# Nanobody variants against a pyocin immunity protein

The target is a pyocin immunity protein from Vibrionaceae.

Target sequence: MNYLDFIGCTYQDLVKNPKFAALITGNVPSTMDGYTEEFYIRTFDNGLEFQFDANSSVLKLIVATNPNFFMGDLKNISSKELVHQMMGKPVESMLEKKVPVLGVVGAWDKYKSVNGHAIQVLYEVGSAKVKSVFYR

Starting nanobody, numbered sequentially along the chain: EVQLVESGGGLVQPGGSLTLSCAASGSNFRIYAMAWYRQAPGKKRELVAGITSRGNPFYMDSVKGRFTISRDNAKNSVYLQMNSLRAEDTAVYYCAAIRFDRIGTVYEYWGQGTLVTVSS

This is the structural model for those sequences.
Amino acid sequence: MNYLDFIGCTYQDLVKNPKFAALITGNVPSTMDGYTEEFYIRTFDNGLEFQFDANSSVLKLIVATNPNFFMGDLKNISSKELVHQMMGKPVESMLEKKVPVLGVVGAWDKYKSVNGHAIQVLYEVGSAKVKSVFYR
Amino acid sequence: EVQLVESGGGLVQPGGSLTLSCAASGSNFRIYAMAWYRQAPGKKRELVAGITSRGNPFYMDSVKGRFTISRDNAKNSVYLQMNSLRAEDTAVYYCAAIRFDRIGTVYEYWGQGTLVTVSS
Repeated sequence: MNYLDFIGCTYQDLVKNPKFAALITGNVPSTMDGYTEEFYIRTFDNGLEFQFDANSSVLKLIVATNPNFFMGDLKNISSKELVHQMMGKPVESMLEKKVPVLGVVGAWDKYKSVNGHAIQVLYEVGSAKVKSVFYR
Repeated sequence: EVQLVESGGGLVQPGGSLTLSCAASGSNFRIYAMAWYRQAPGKKRELVAGITSRGNPFYMDSVKGRFTISRDNAKNSVYLQMNSLRAEDTAVYYCAAIRFDRIGTVYEYWGQGTLVTVSS
């Protein structure tokens, strides 16, 4: 199932969309402490999370943490080796990095889809296991 | 999209004290960790002290006990109180605002620096 078409839609329009409404049934938007520029809503099964701009209510980011919800060539892919095999060379990458004050940021690879969406694969700290995939 | 301006640098004698200030403008200051770095002539830029968005400070061993970092979110400012200054503290001091987002992107913004000279 391809949820990329939701990116750029407003929360108000998406809650009227039957496919989106079914995914979030019973859930309400949340915020993170100190992050007033965004709100989030998760799917009923916690397989996807949708991040909206607080001012415009536009969907900016889709977060997948379960490989079953990874889209396209990444579906059910959970290792860096397989990500590279299926997606090829990333357009941008970062190695795992110790950031002063903040701690360790996991490695990531960035790709672009044929439709121009950015696809970013974040790896777990200390391993080559996929932690999350971000679509925007 | 955070702009940082340092101030408070100057000439001071060994054993003296100096307070550096860093004023932030632009986006939401309170979500950034703040840090002070310094660069002596011919040396690499090095971390001095940092403070998390929640106000938890940390210090490099070379300055622990002599320097104090603090922040004031109402004034969008971070401060470095430098006491018992030594000649080796002579450097350009830079303020940095640092955070990362949920996807692992690191955002770093830097000021232009303020010179501290410790000399008799």

All structures and outcomes here come from computed predictions, not from measurements of binding.

## 1. What does I103W do in the nanobody's CDR3?

Compared with the starting design, I103W is predicted to be harmful. The binder's I103 lies against target residues L61, Q120 and F134 and makes a backbone hydrogen bond to Q120. With tryptophan, the complex cannot be modelled confidently, perhaps because the double ring is too bulky for this patch of strands. The starting design remains the running best.

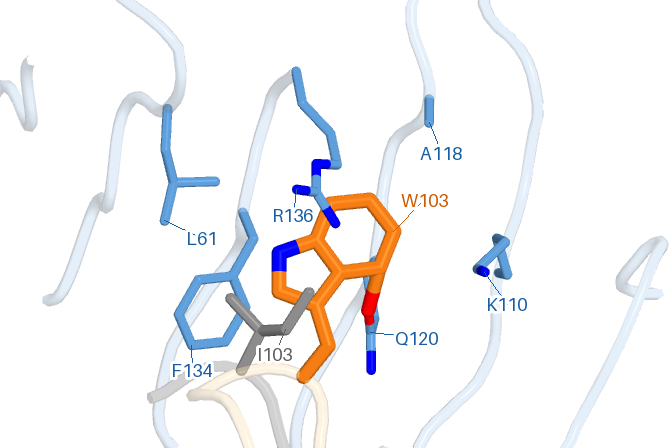
I103W near target L61, Q120 and F134, with the old side chain in gray, the new one in orange and target residues in blue. Only one of the repeated predictions is pictured each time, with dashes for its possible hydrogen bonds; the discussion ignores those that don't recur across predictions.

## 2. How does R102L fare one position earlier?

The change is predicted to be harmful and is dropped. The binder's R102 forms a salt bridge with target E49, although it also sits near the positive charge of target R42. Leucine removes both the attraction and the repulsion, but it yields no reliable arrangement of the complex, so the contacts cannot show what causes the setback.

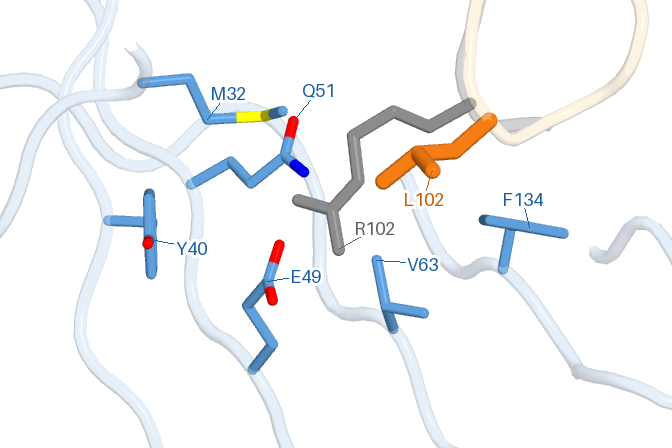
R102L among target residues M32, E49, Q51 and F134.

## 3. What happens when I31T and I51T are combined?

Together they are predicted to be harmless, with no gain, so neither is kept. In CDR1, I31 rests on target G34 and Y35, whereas the smaller, more polar threonine reaches only G34. Position 51 in CDR2 grazes target V101 with either side chain. The contact between position 31 and Y35 appears dispensable in this candidate.

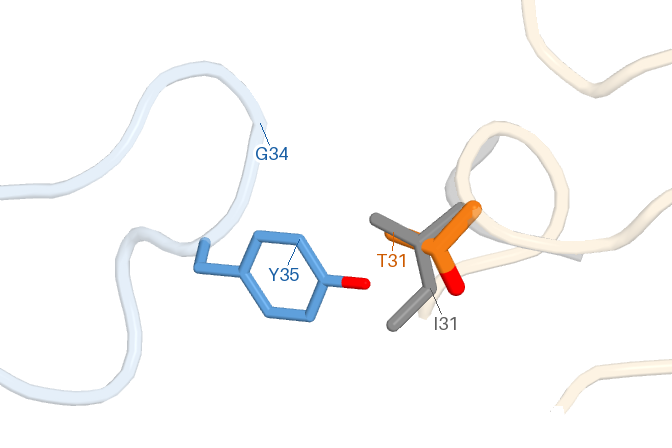
I31T beside target G34 and Y35.

## 4. What about N28Y together with I103T?

This pair is predicted to be helpful, and the candidate becomes the running best. In CDR1, N28 only skims target loop residues G34, T36 and E37. Tyrosine packs against Y35 and E37 and hydrogen-bonds to E37, as suits a side chain with both a broad ring and a polar tip.

In CDR3, T103 gives up isoleucine's packing with target L61 and Q120 but keeps the F134 contact and the backbone hydrogen bond to Q120. Because the changes arrive together, neither can take the credit alone.

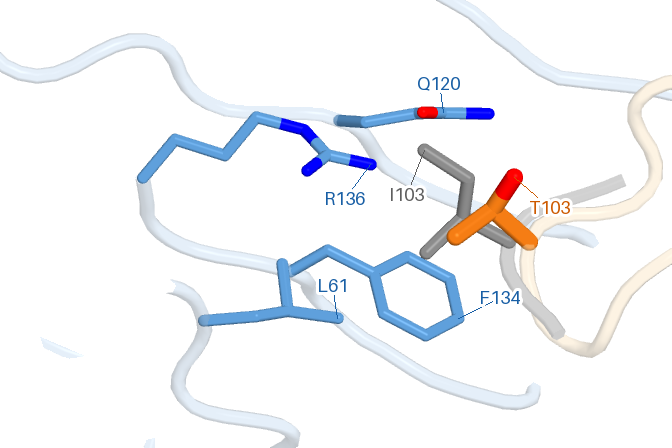
I103T with target L61, Q120, F134 and R136.

## 5. How does CDR3 respond to G104L?

G104L is predicted to be very harmful, so glycine stays. The binder's G104 makes a backbone hydrogen bond to target W108, and the leucine candidate has no dependable placement on the target. Glycine fits tight spaces and adopts backbone angles that other residues resist, and either property could matter here.

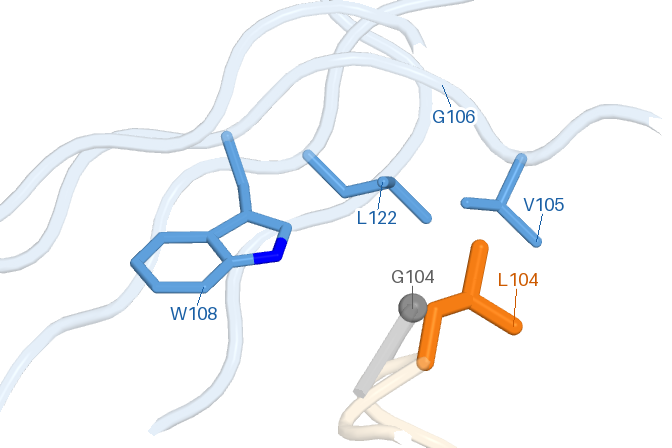
G104L near target V105, G106, W108 and L122.

## 6. What follows from pairing T103S with G104D?

The combination is predicted to be severely harmful and is discarded. In the running best, T103 touches target F134, while T103 and G104 make backbone hydrogen bonds to target Q120 and W108, respectively. No trustworthy model emerges after the changes. Aspartate, like leucine, may put a side chain where there is no room for one, though serine could share the blame.

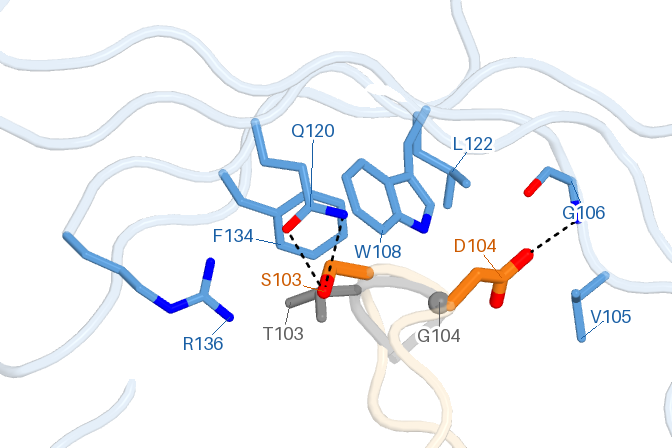
T103S and G104D with target W108, Q120, L122 and F134.

## 7. What is the effect of R54N in CDR2?

It is predicted to be harmless, leaving the running best as it was. The binder's R54 only brushes target D33, and the shorter, neutral asparagine has no consistent partner. Opposite charges in such loose contact seem to contribute little.

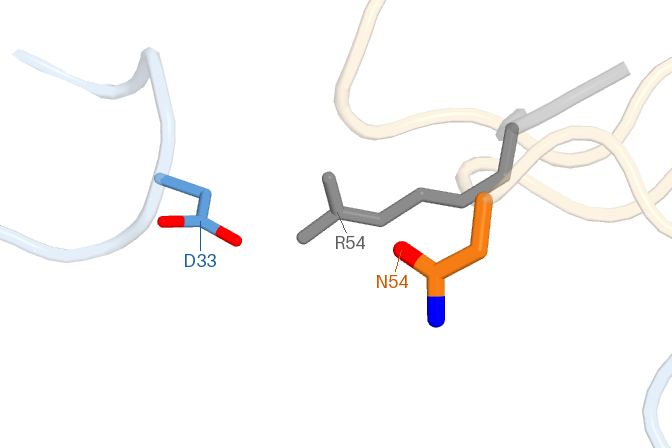
R54N and target D33.

## 8. How do F100M and R102G fare together?

These CDR3 changes are predicted to be neutral overall and are not carried forward. F100 contacts target L102 and V105, while methionine retains only V105. Glycine at binder position 102 loses arginine's packing against target M32 and its salt bridge to E49, escapes the like charge of R42, and just grazes L122 and F134.

Elsewhere, binder A33 loses its contact with target L102, and binder G104 its hydrogen bond to W108. The contacts do not explain why so many losses cost so little, and one change may be offsetting the other.

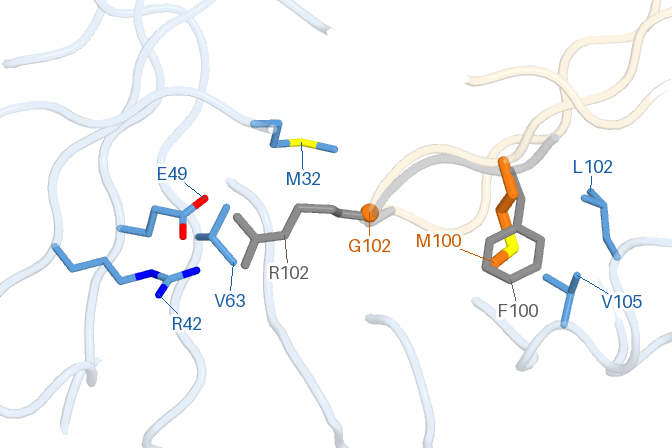
R102G and F100M with target M32, R42, E49, L102 and V105.

## 9. What does G50R do in CDR2?

G50R is predicted to be strongly harmful, and the running best stands. The binder's G50 makes only glancing contact with target V101, and the arginine candidate cannot be placed with confidence. A long, charged side chain may crowd the nonpolar target loop at P100 and V101. A position with little contact does not necessarily have room to spare.

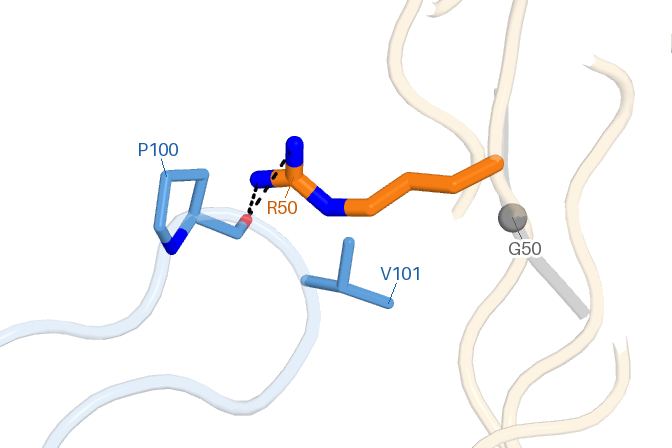
G50R beside target P100 and V101.

## 10. How does the design take R102P?

Proline here is predicted to be very harmful, so arginine is retained. R102 lies against target M32 and pairs with E49, whereas the new candidate gives no convincing complex. Glycine also removed those contacts, alongside F100M, without an overall penalty. The likelier problem is therefore proline's ring, which restricts the backbone and may distort CDR3.

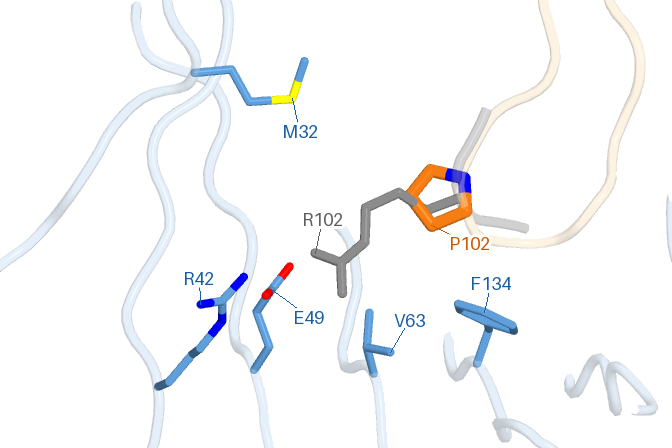
R102P near target M32, R42, E49 and F134.

## 11. What comes of F100V?

This single change is predicted to be helpful and joins the running best. The binder's F100 packs against target L102 and V105, and valine keeps both contacts while adding V99. A compact, branched side chain seems to nestle among these aliphatic strand residues better than an aromatic ring does.

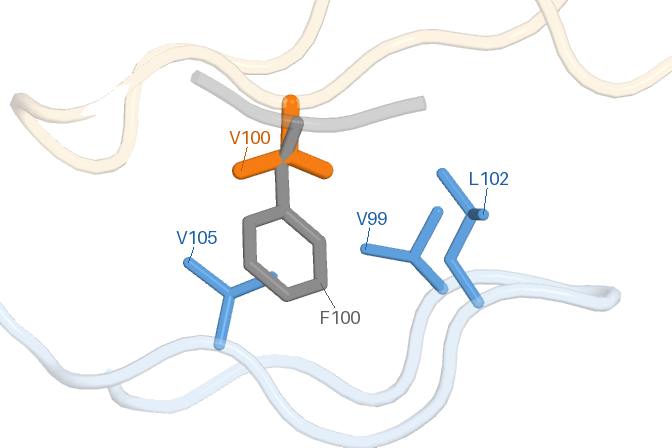
F100V with target V99, L102 and V105.

## 12. Where does Y28I leave the design?

Y28I is predicted to be harmless but brings no advantage, so tyrosine stays. Its packing with target Y35 and E37 and its hydrogen bond to E37 give way to a faint touch of isoleucine on E37. Meanwhile, binder R102 gains a hydrogen bond to target Q51. That bond may compensate, or the tyrosine contacts may matter less than they appear to.

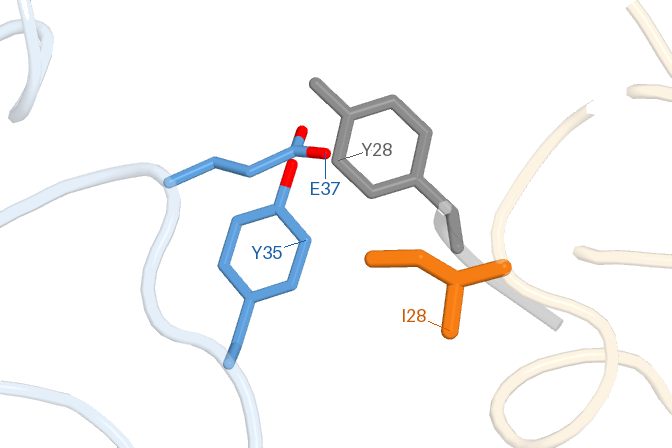
Y28I beside target Y35 and E37.

## 13. How does F58I play out in CDR2?

The change is predicted to be helpful, making this candidate the running best. F58 touched target V101 in the starting design, but by this stage it has no stable target contact. Isoleucine restores the packing against V101, plausibly because its branched shape meets this small hydrophobic loop residue more readily.

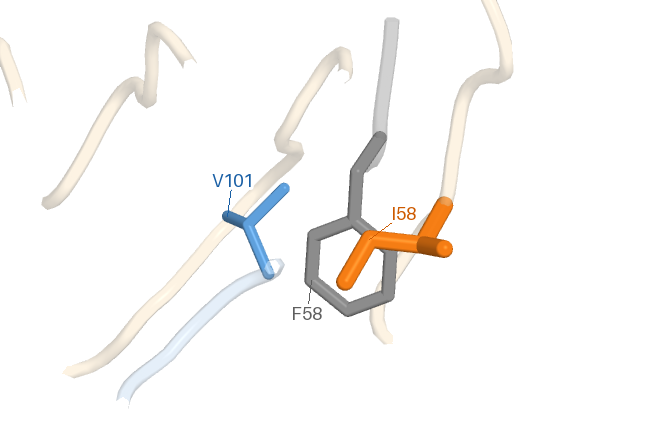
F58I and target V101.

## 14. What happens with R102Y?

Tyrosine at this CDR3 position is predicted to be harmful and is not adopted. It trades arginine's contact with target M32 and salt bridge to E49 for a hydrogen bond to Q51 and packing against Q51, L61 and F134. These new contacts look reasonable and do not explain the decline, so well-matched neighbors alone are no guarantee of a better prediction.

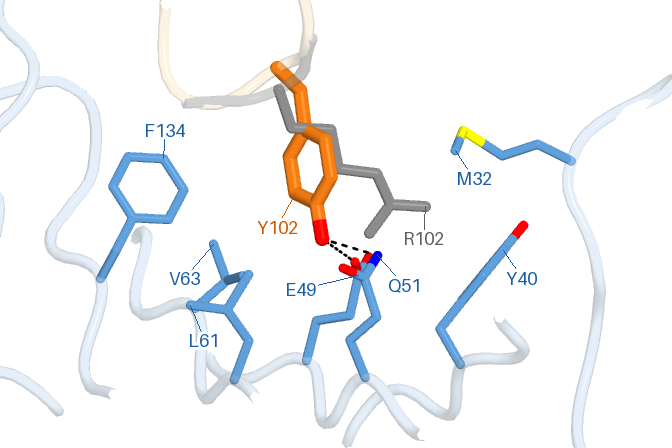
R102Y among target M32, E49, Q51, L61 and F134.

## 15. What is the effect of I98K in CDR3?

I98K is predicted to be harmless, and with no gain the running best keeps isoleucine. Both side chains pack against target L102, and lysine adds a hydrogen bond to the backbone of P100. Its hydrocarbon stem probably stands in for isoleucine while its tip finds a polar partner.

Other contacts shift as well. Binder L47 and V106 pick up target V101 and V105, respectively, while binder A33 loses target L102 and binder V100 loses target V99.

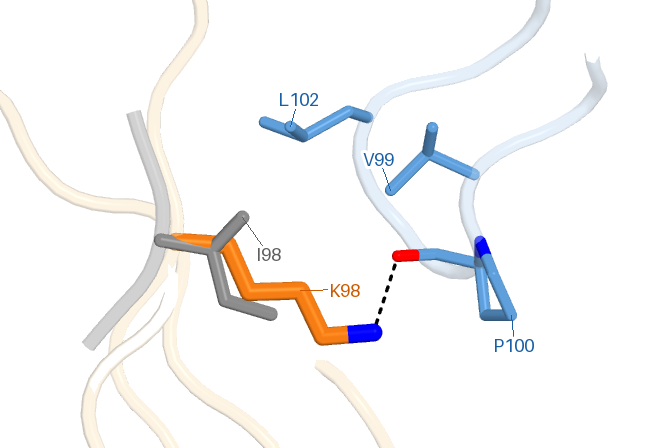
I98K near target V99, P100 and L102.

## 16. What does M34Y do in CDR1?

The larger side chain is predicted to be neutral and is not kept. Methionine and tyrosine both make only marginal contact with target V101, which suggests that binder position 34 has little direct role at the interface.

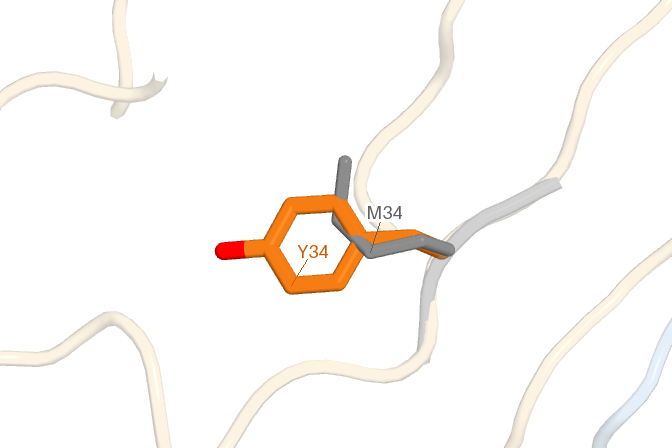
M34Y, with no target residue close enough to be drawn.

## 17. How does R102I compare with the running best?

It is predicted to be harmless, though no better, so R102 remains. Isoleucine gives up the contact with target M32 and the salt bridge to E49, and leans on F134 instead. The salt bridge therefore appears replaceable. The contacts do not reveal why the similar leucine was harmful, though that change was made in a different running best.

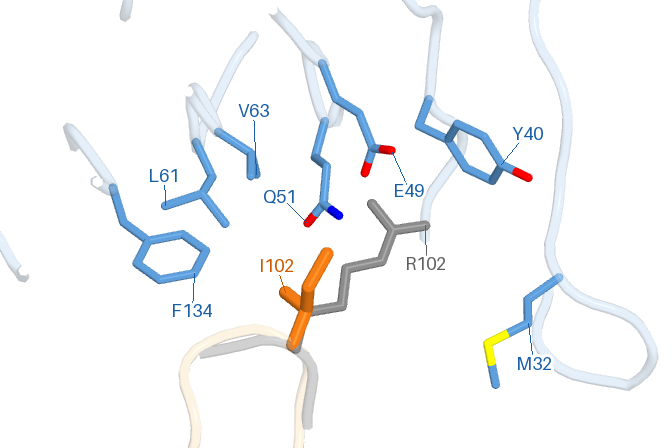
R102I with target M32, E49, L61 and F134.

## Which design comes out on top?

Candidate 13 is the overall best, carrying N28Y, F58I, F100V and I103T. It is predicted to be far better than the starting design, with moderate confidence in the modelled interface.

Its sequence: EVQLVESGGGLVQPGGSLTLSCAASGSYFRIYAMAWYRQAPGKKRELVAGITSRGNPIYMDSVKGRFTISRDNAKNSVYLQMNSLRAEDTAVYYCAAIRVDRTGTVYEYWGQGTLVTVSS

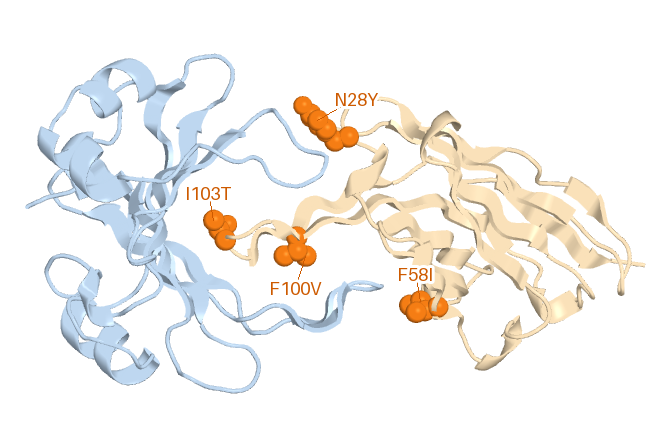
The whole final complex, with the target in pale blue, the binder in pale orange and side chains that differ from the start as orange spheres.

## What does this target want from a binder?

The predictions favor compact, nonpolar side chains around the target's V99, V101, L102 and V105. Binder A33, I58, I98, V100 and V106 cover this patch. The clearest evidence is at positions 58 and 100, where replacing phenylalanine with a branched aliphatic residue helps as a single change. Position 98 also accepts lysine.

On the target's strands, the favored CDR3 has threonine at 103 and glycine at 104, making backbone hydrogen bonds to Q120 and W108. Arginine at 102 meets target M32 and E49, although isoleucine does about as well.

In CDR1, Y28 and I31 cover the target loop at G34 and Y35. In the final model, Y28 also packs against E37 and hydrogen-bonds to T36. Both positions tolerate a smaller residue, and the benefit of Y28 and T103 is seen only as a pair.

The predictions argue most strongly against arginine at binder position 50, proline at 102 and replacing the glycine at 104. They also disfavor tryptophan at 103 and leucine or tyrosine at 102.